Nanobody mutations at a helical site on DsrF

How can a binder cover exposed hydrophobic side chains while accommodating the acidic groups right beside them? That was the problem posed by a largely helical site on the intracellular sulfur oxidation protein DsrF from Shewanella. Every structure and effect described here was computed, and none rests on a binding measurement.

Target sequence: MKKICVIFRKSPIGNTSSREGLDFAMLSASFEQEVSIIFTDEAVLHLLPEQQPELVGSKDYLSTFKALSLYDIDTVLVCQNSAVQFGITSKDFNFEAELASEKHIQTLIQQSNEVVVY

Starting nanobody: QVQLVESGGGLVQPGGSLRLSCAASGFDLELFFMNWVRQPPGKGLEWVSAISPYSSFTYYADSVEGRFTIIRDNDKKMVYLQMTSLKTEDTAVYYCARVPGGHKSLLRGEVIPEGQGTQVTVSS

Computed backbone of the complex, before any changes:
Amino acid sequence: MKKICVIFRKSPIGNTSSREGLDFAMLSASFEQEVSIIFTDEAVLHLLPEQQPELVGSKDYLSTFKALSLYDIDTVLVCQNSAVQFGITSKDFNFEAELASEKHIQTLIQQSNEVVVY
Amino acid sequence: QVQLVESGGGLVQPGGSLRLSCAASGFDLELFFMNWVRQPPGKGLEWVSAISPYSSFTYYADSVEGRFTIIRDNDKKMVYLQMTSLKTEDTAVYYCARVPGGHKSLLRGEVIPEGQGTQVTVSS
């Protein structure tokens, strides 16, 4: 069993590379890997309640993150510094996630066998 | 109610092409890996192809690799199987199927047909 860390850095608005990251996370978990997800930089916008689903290209993409527990993906971290920069608090979260310090994130990355960035 | 309705089968000559369709309703298609499986005459189910929720990864049985293409359209709630260079051994009832939620052992015979299937017959 490998520990895999999937980091999302890009906004859910105006790009499709994050969908590949979600597919990879779900695939990895389906093959019995231990998957952790980190949202940092503009990707913290994934956590906001659904605002303009037409602008994202499909509201179903963002709502899929609500179902990560179906794949036993239980470690979902949000960079605290990025969240503060975008004015996001844990009460805003549209799906289950934990604010994490940069030290916490660095430790998780260092303990991972594979790290992929989207 | 979960429904998967297959269509697009028919009689075709060897070397021909068909495109199968699967209309999904009653569940959130985008949460699941989707599969095609087939049942040849007098045989059990045989896995054909799979596709990840957002199409980043596709998989094929060796017997169909390079001839079949799986496609999904989450907005239209559709899954397709484009078949080319058909052979008589491709004759079967074809079903689309989903992996039951959150299952970690993808593609290990854990897909169960939920629809009636569509008959493909490849014959001269």

Residues are numbered sequentially along each chain, without an antibody numbering scheme. All mutations were in the binder, and each mutant was compared with the reference, the best design up to that point.

1. Leu31Arg sharply decreased predicted affinity. The leucine had rested against target Thr64 and Ala67, with its backbone hydrogen-bonded to target Tyr71. The mutant could not be placed reliably on the target; a long, charged side chain probably suited this small, mostly nonpolar patch poorly.

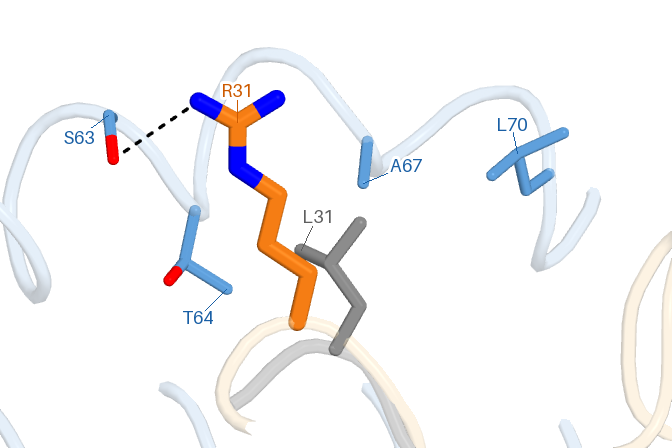
Leu31Arg beside target Thr64, Ala67 and Leu70, with the old side chain in gray, the new one in orange and target residues in blue. These views use one predicted model apiece and draw its polar contacts as dashes; the text follows the consensus of the predictions, so the two can differ.

2. Glu30Asp together with Pro53Phe ranked lower. Binder Glu30 had lain against the like-charged target Asp60, and the proline against target Met26. The mutant kept the negative charge and added a bulky ring, but it gave no dependable model, and the two effects could not be separated.

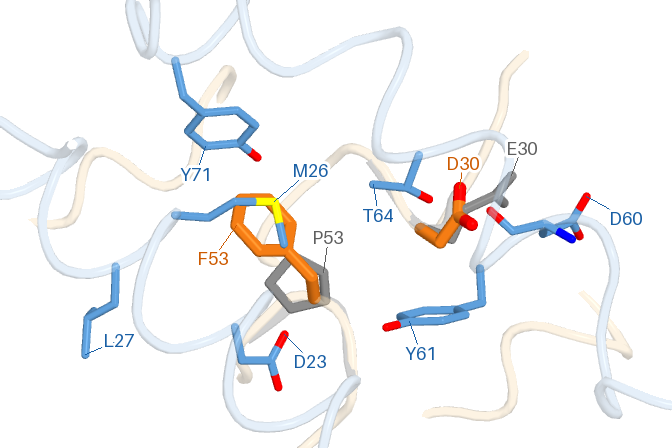
Pro53Phe and Glu30Asp, laid onto the earlier design's pose, near target Met26, Asp60 and Tyr71.

3. The pair Phe33Glu and Gly101Leu was predicted to bind far worse. The phenylalanine had contacted target Met26, Leu27 and Tyr71, whereas the glycine only grazed target Leu70. No convincing complex emerged. Burying a carboxylate among hydrophobic groups is costly, although the added leucine may also have contributed.

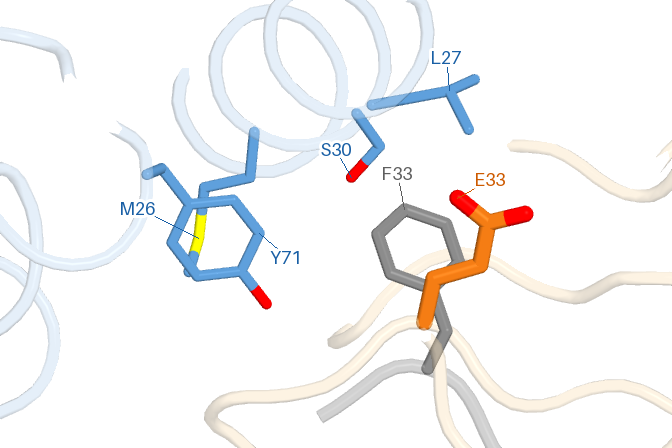
Phe33Glu with target Met26, Leu27, Ser30 and Tyr71.

4. Phe33His ranked far lower. The binder's placement became uncertain, so the old contacts with target Met26, Leu27 and Tyr71 had no clear successors. Keeping a flat ring was apparently not enough, perhaps because the polar imidazole found no well-placed hydrogen-bond partner.

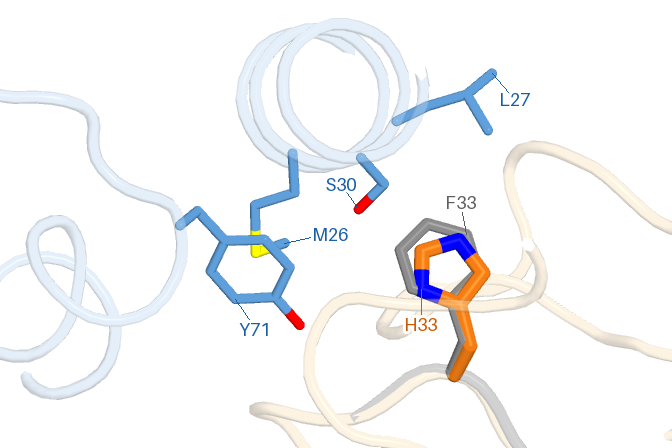
Phe33His, laid onto the earlier design's pose, among target Met26, Leu27, Ser30 and Tyr71.

5. With Tyr59Met, predicted affinity increased, and this mutant became the reference. The tyrosine had contacted target Leu27, while methionine reached both Leu27 and Phe31 of the target. A flexible, nonpolar chain plausibly followed this hydrophobic surface better than a rigid phenol. Elsewhere, binder Arg108 gained a salt bridge to target Glu32.

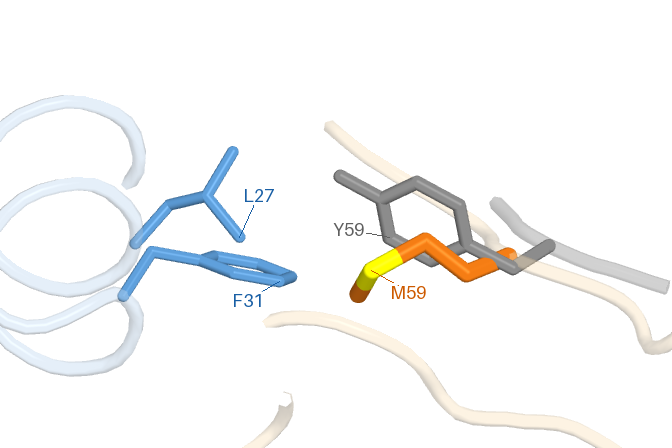
Tyr59Met with target Leu27 and Phe31.

6. Pro53Tyr was expected to reduce affinity greatly. The proline had sat against target Met26, but the mutant was modelled in a different pose, with the tyrosine meeting target Thr75, Leu77, Glu98 and His104. Those new contacts were more likely a sign that the original site could not accommodate the ring than a useful gain.

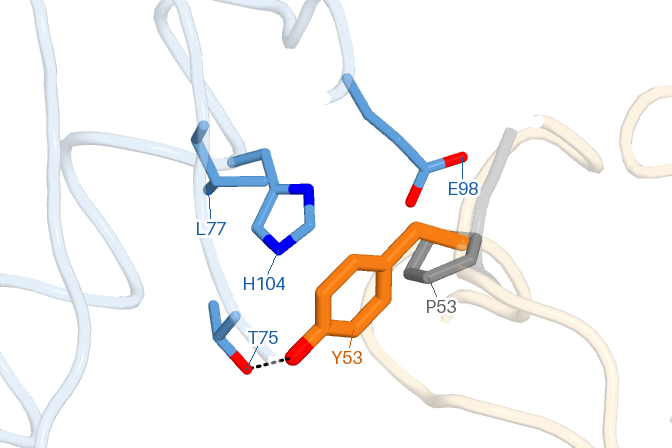
Pro53Tyr, with the old binder laid onto the new pose, near target Thr75, Leu77, Glu98 and His104.

7. Arg108Asn left the ranking essentially unchanged and was not kept. The salt bridge to target Glu32 disappeared, asparagine found no lasting partner, and binder Leu106 lost its contact with target Ser30. The bridge therefore seemed to be worth little, as is common for ion pairs exposed to water.

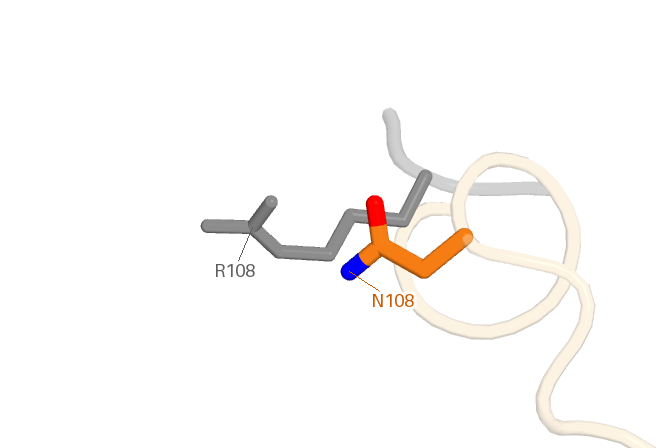
Arg108Asn, with the old binder laid onto the new pose and no target residue close enough to draw.

8. Predicted affinity decreased steeply with Pro53Lys. No trustworthy arrangement replaced the one in which proline met target Met26. Nearby target Asp23 and Asp60 might have welcomed a positive charge, but any attraction apparently failed to make up for losing the compact ring.

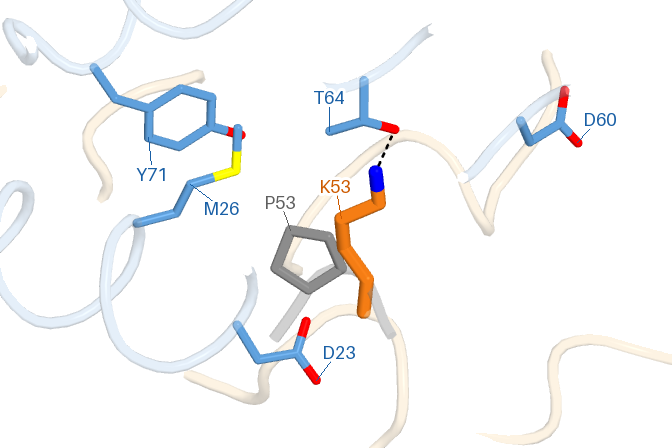
Pro53Lys with target Asp23, Met26 and Asp60.

9. Pro53Ile ranked far below the reference. Isoleucine was chemically compatible with target Met26, the proline's partner, yet the binding geometry was left unresolved. With aromatic, basic and aliphatic replacements all faring poorly, the position seemed to need proline's small size, its restraint of the backbone, or both.

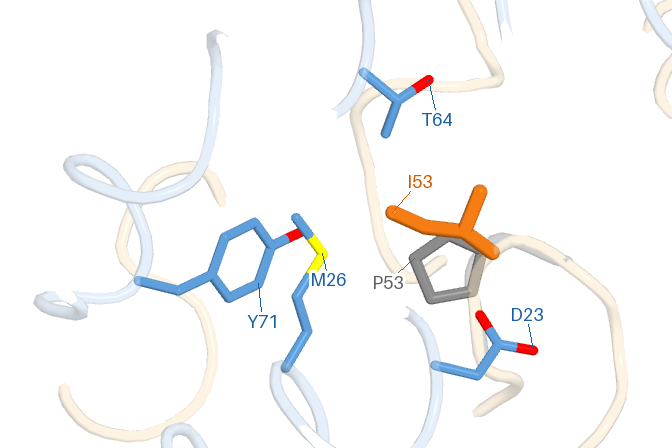
Pro53Ile with target Asp23, Met26, Thr64 and Tyr71.

10. The mutant combining Phe32Val and Phe57Val was predicted to bind much worse. Binder Phe32 had only brushed target Leu70 and Tyr71, while binder Phe57 had covered target Asp23, Phe24 and Leu27. Shrinking the more engaged ring was the likelier cause, but neither mutation was tested alone, and the modelled complex was unreliable.

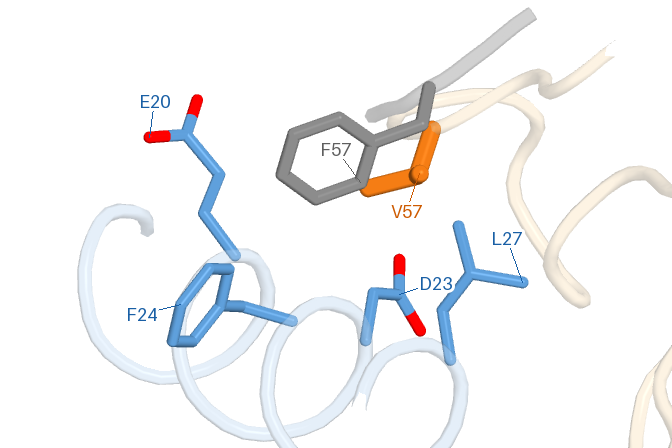
Phe57Val with target Glu20, Asp23, Phe24 and Leu27.

11. Ser105Phe made no appreciable difference to predicted affinity, so the reference stood. Serine had lacked a consistent partner, and phenylalanine merely skimmed target Ser30. Binder Leu106 and Arg108 lost their respective contacts with target Ser30 and Glu32. The extra hydrophobic area presumably offered little because it found so little to cover.

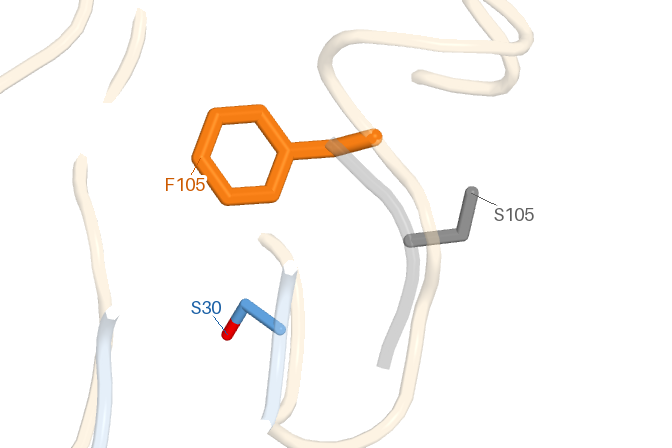
Ser105Phe, with the old binder laid onto the new pose, beside target Ser30.

12. Ser56Asp with Arg108Asn brought a large decrease in predicted affinity. The serine had lain against target Glu20 and Asp23, hydrogen-bonding to the latter through both backbone and side chain; the mutant had no well-defined placement. Because Arg108Asn alone had been neutral, the evidence pointed to Ser56Asp, which probably put a repelling carboxylate where a hydrogen-bond donor had been.

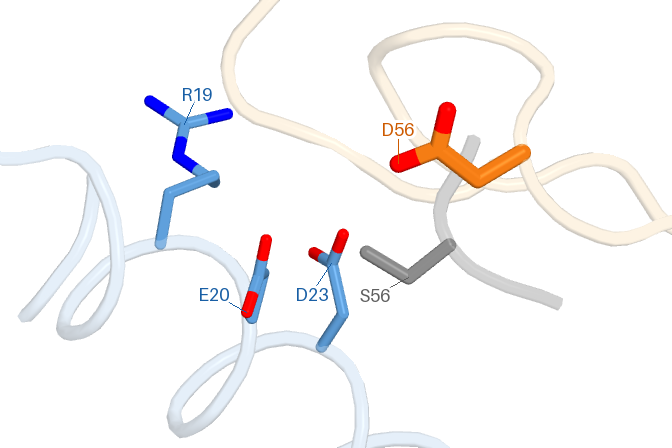
Ser56Asp with target Arg19, Glu20 and Asp23.

13. Phe32Tyr plus Gly102Asp ranked higher, and both were carried forward. Each position had lightly touched target Leu70 and Tyr71; afterwards the new tyrosine grazed only Tyr71 and the aspartate only Leu70. Binder Tyr54 gained a contact with target Met26. These small shifts did not clearly explain the improvement, and neither mutation could be credited alone.

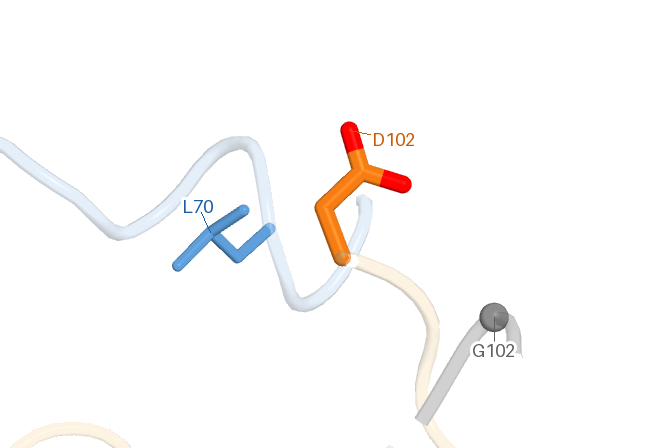
Gly102Asp, with the old binder laid onto the new pose, beside target Leu70.

14. Lys104Arg ranked about level with the reference and was set aside. Glancing contacts with target Ala29, Ser30, Glu32 and Asp72 gave way to an equally light one with target Phe31. Binder Tyr32 and Pro100 settled against target Leu70, while binder Leu107 left target Phe31. Either basic side chain seemed acceptable at this loosely engaged position.

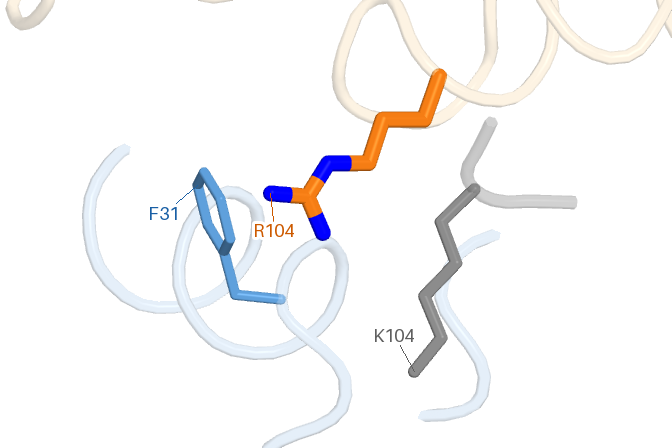
Lys104Arg, with the old binder laid onto the new pose, beside target Phe31.

15. Tyr54Ser, paired with the reversion Asp102Gly, was expected to reduce affinity substantially. The tyrosine had contacted target Arg19, Asp23, Met26, Tyr61 and Thr64, with hydrogen bonds to Thr64 and the backbone of Asp60 and Tyr61. Serine bonded only to Asp23. The restored glycine formed a backbone hydrogen bond with target Leu70, but this and other gains did not compensate. Losing the tyrosine's broad network probably dominated, although the pairing left that unproven.

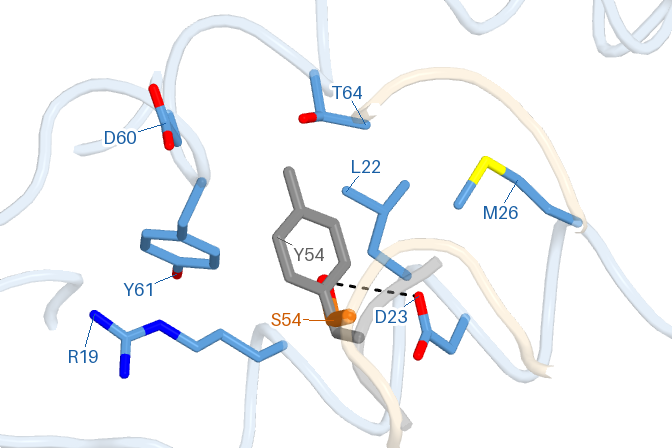
Tyr54Ser with target Arg19, Asp23, Met26, Asp60, Tyr61 and Thr64.

16. Phe33Thr was predicted to bind better and was kept. Threonine gave up the ring's contacts with target Met26 and Leu27, hydrogen-bonding instead to target Ser30 and, through its backbone, to target Tyr71. Binder Trp47 and Ala50 now met target Phe31, binder Tyr32 met target Leu70, and binder Glu30 no longer crowded target Asp60, although binder Tyr54 lost target Met26. A short hydroxyl-bearing side chain may have fitted where the larger glutamate and histidine could not, though those were tested on an earlier reference.

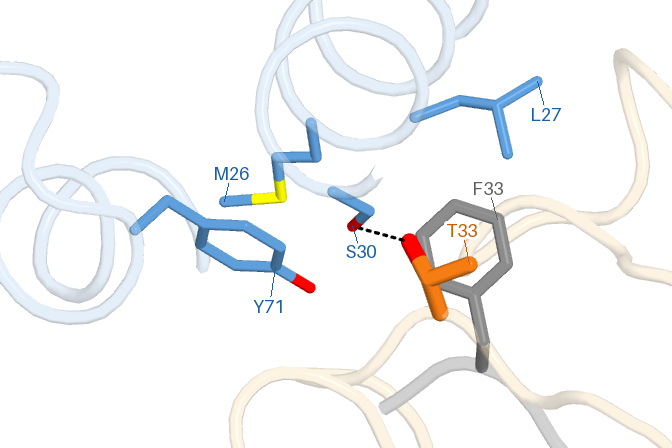
Phe33Thr with target Met26, Leu27, Ser30 and Tyr71.

The best design overall carried Phe32Tyr, Phe33Thr, Tyr59Met and Gly102Asp. It ranked far higher than the start, and its interface was predicted with confidence.

Its sequence: QVQLVESGGGLVQPGGSLRLSCAASGFDLELYTMNWVRQPPGKGLEWVSAISPYSSFTMYADSVEGRFTIIRDNDKKMVYLQMTSLKTEDTAVYYCARVPGDHKSLLRGEVIPEGQGTQVTVSS

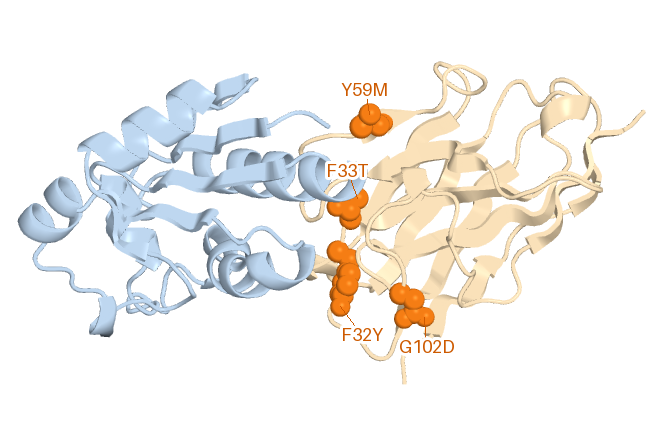
The whole final complex, with the target in pale blue, the binder in pale orange and the side chains that differ from the start as orange spheres.

What, then, did this target want? Around target Asp23, the predictions favored small, neutral hydrogen-bonding residues, namely binder Ser52, Ser55 and Ser56, supported by a compact Pro53 and the aromatic Tyr54 and Phe57. Over target Leu27 and Phe31 they favored flexible, nonpolar methionine at binder position 59. Near target Thr64, Tyr71 and Ser30, they favored binder Leu31 and Thr33, while binder Tyr32 and Asp102 were supported only as a pair.

The mutations tried at binder positions 104, 105 and 108 mattered little. The predictions argued against replacing Pro53, putting arginine at 31 or histidine at 33, and bringing an acid to 56. Less directly, through double mutants, they also disfavored glutamate at 33 and trimming the rings at 54 and 57.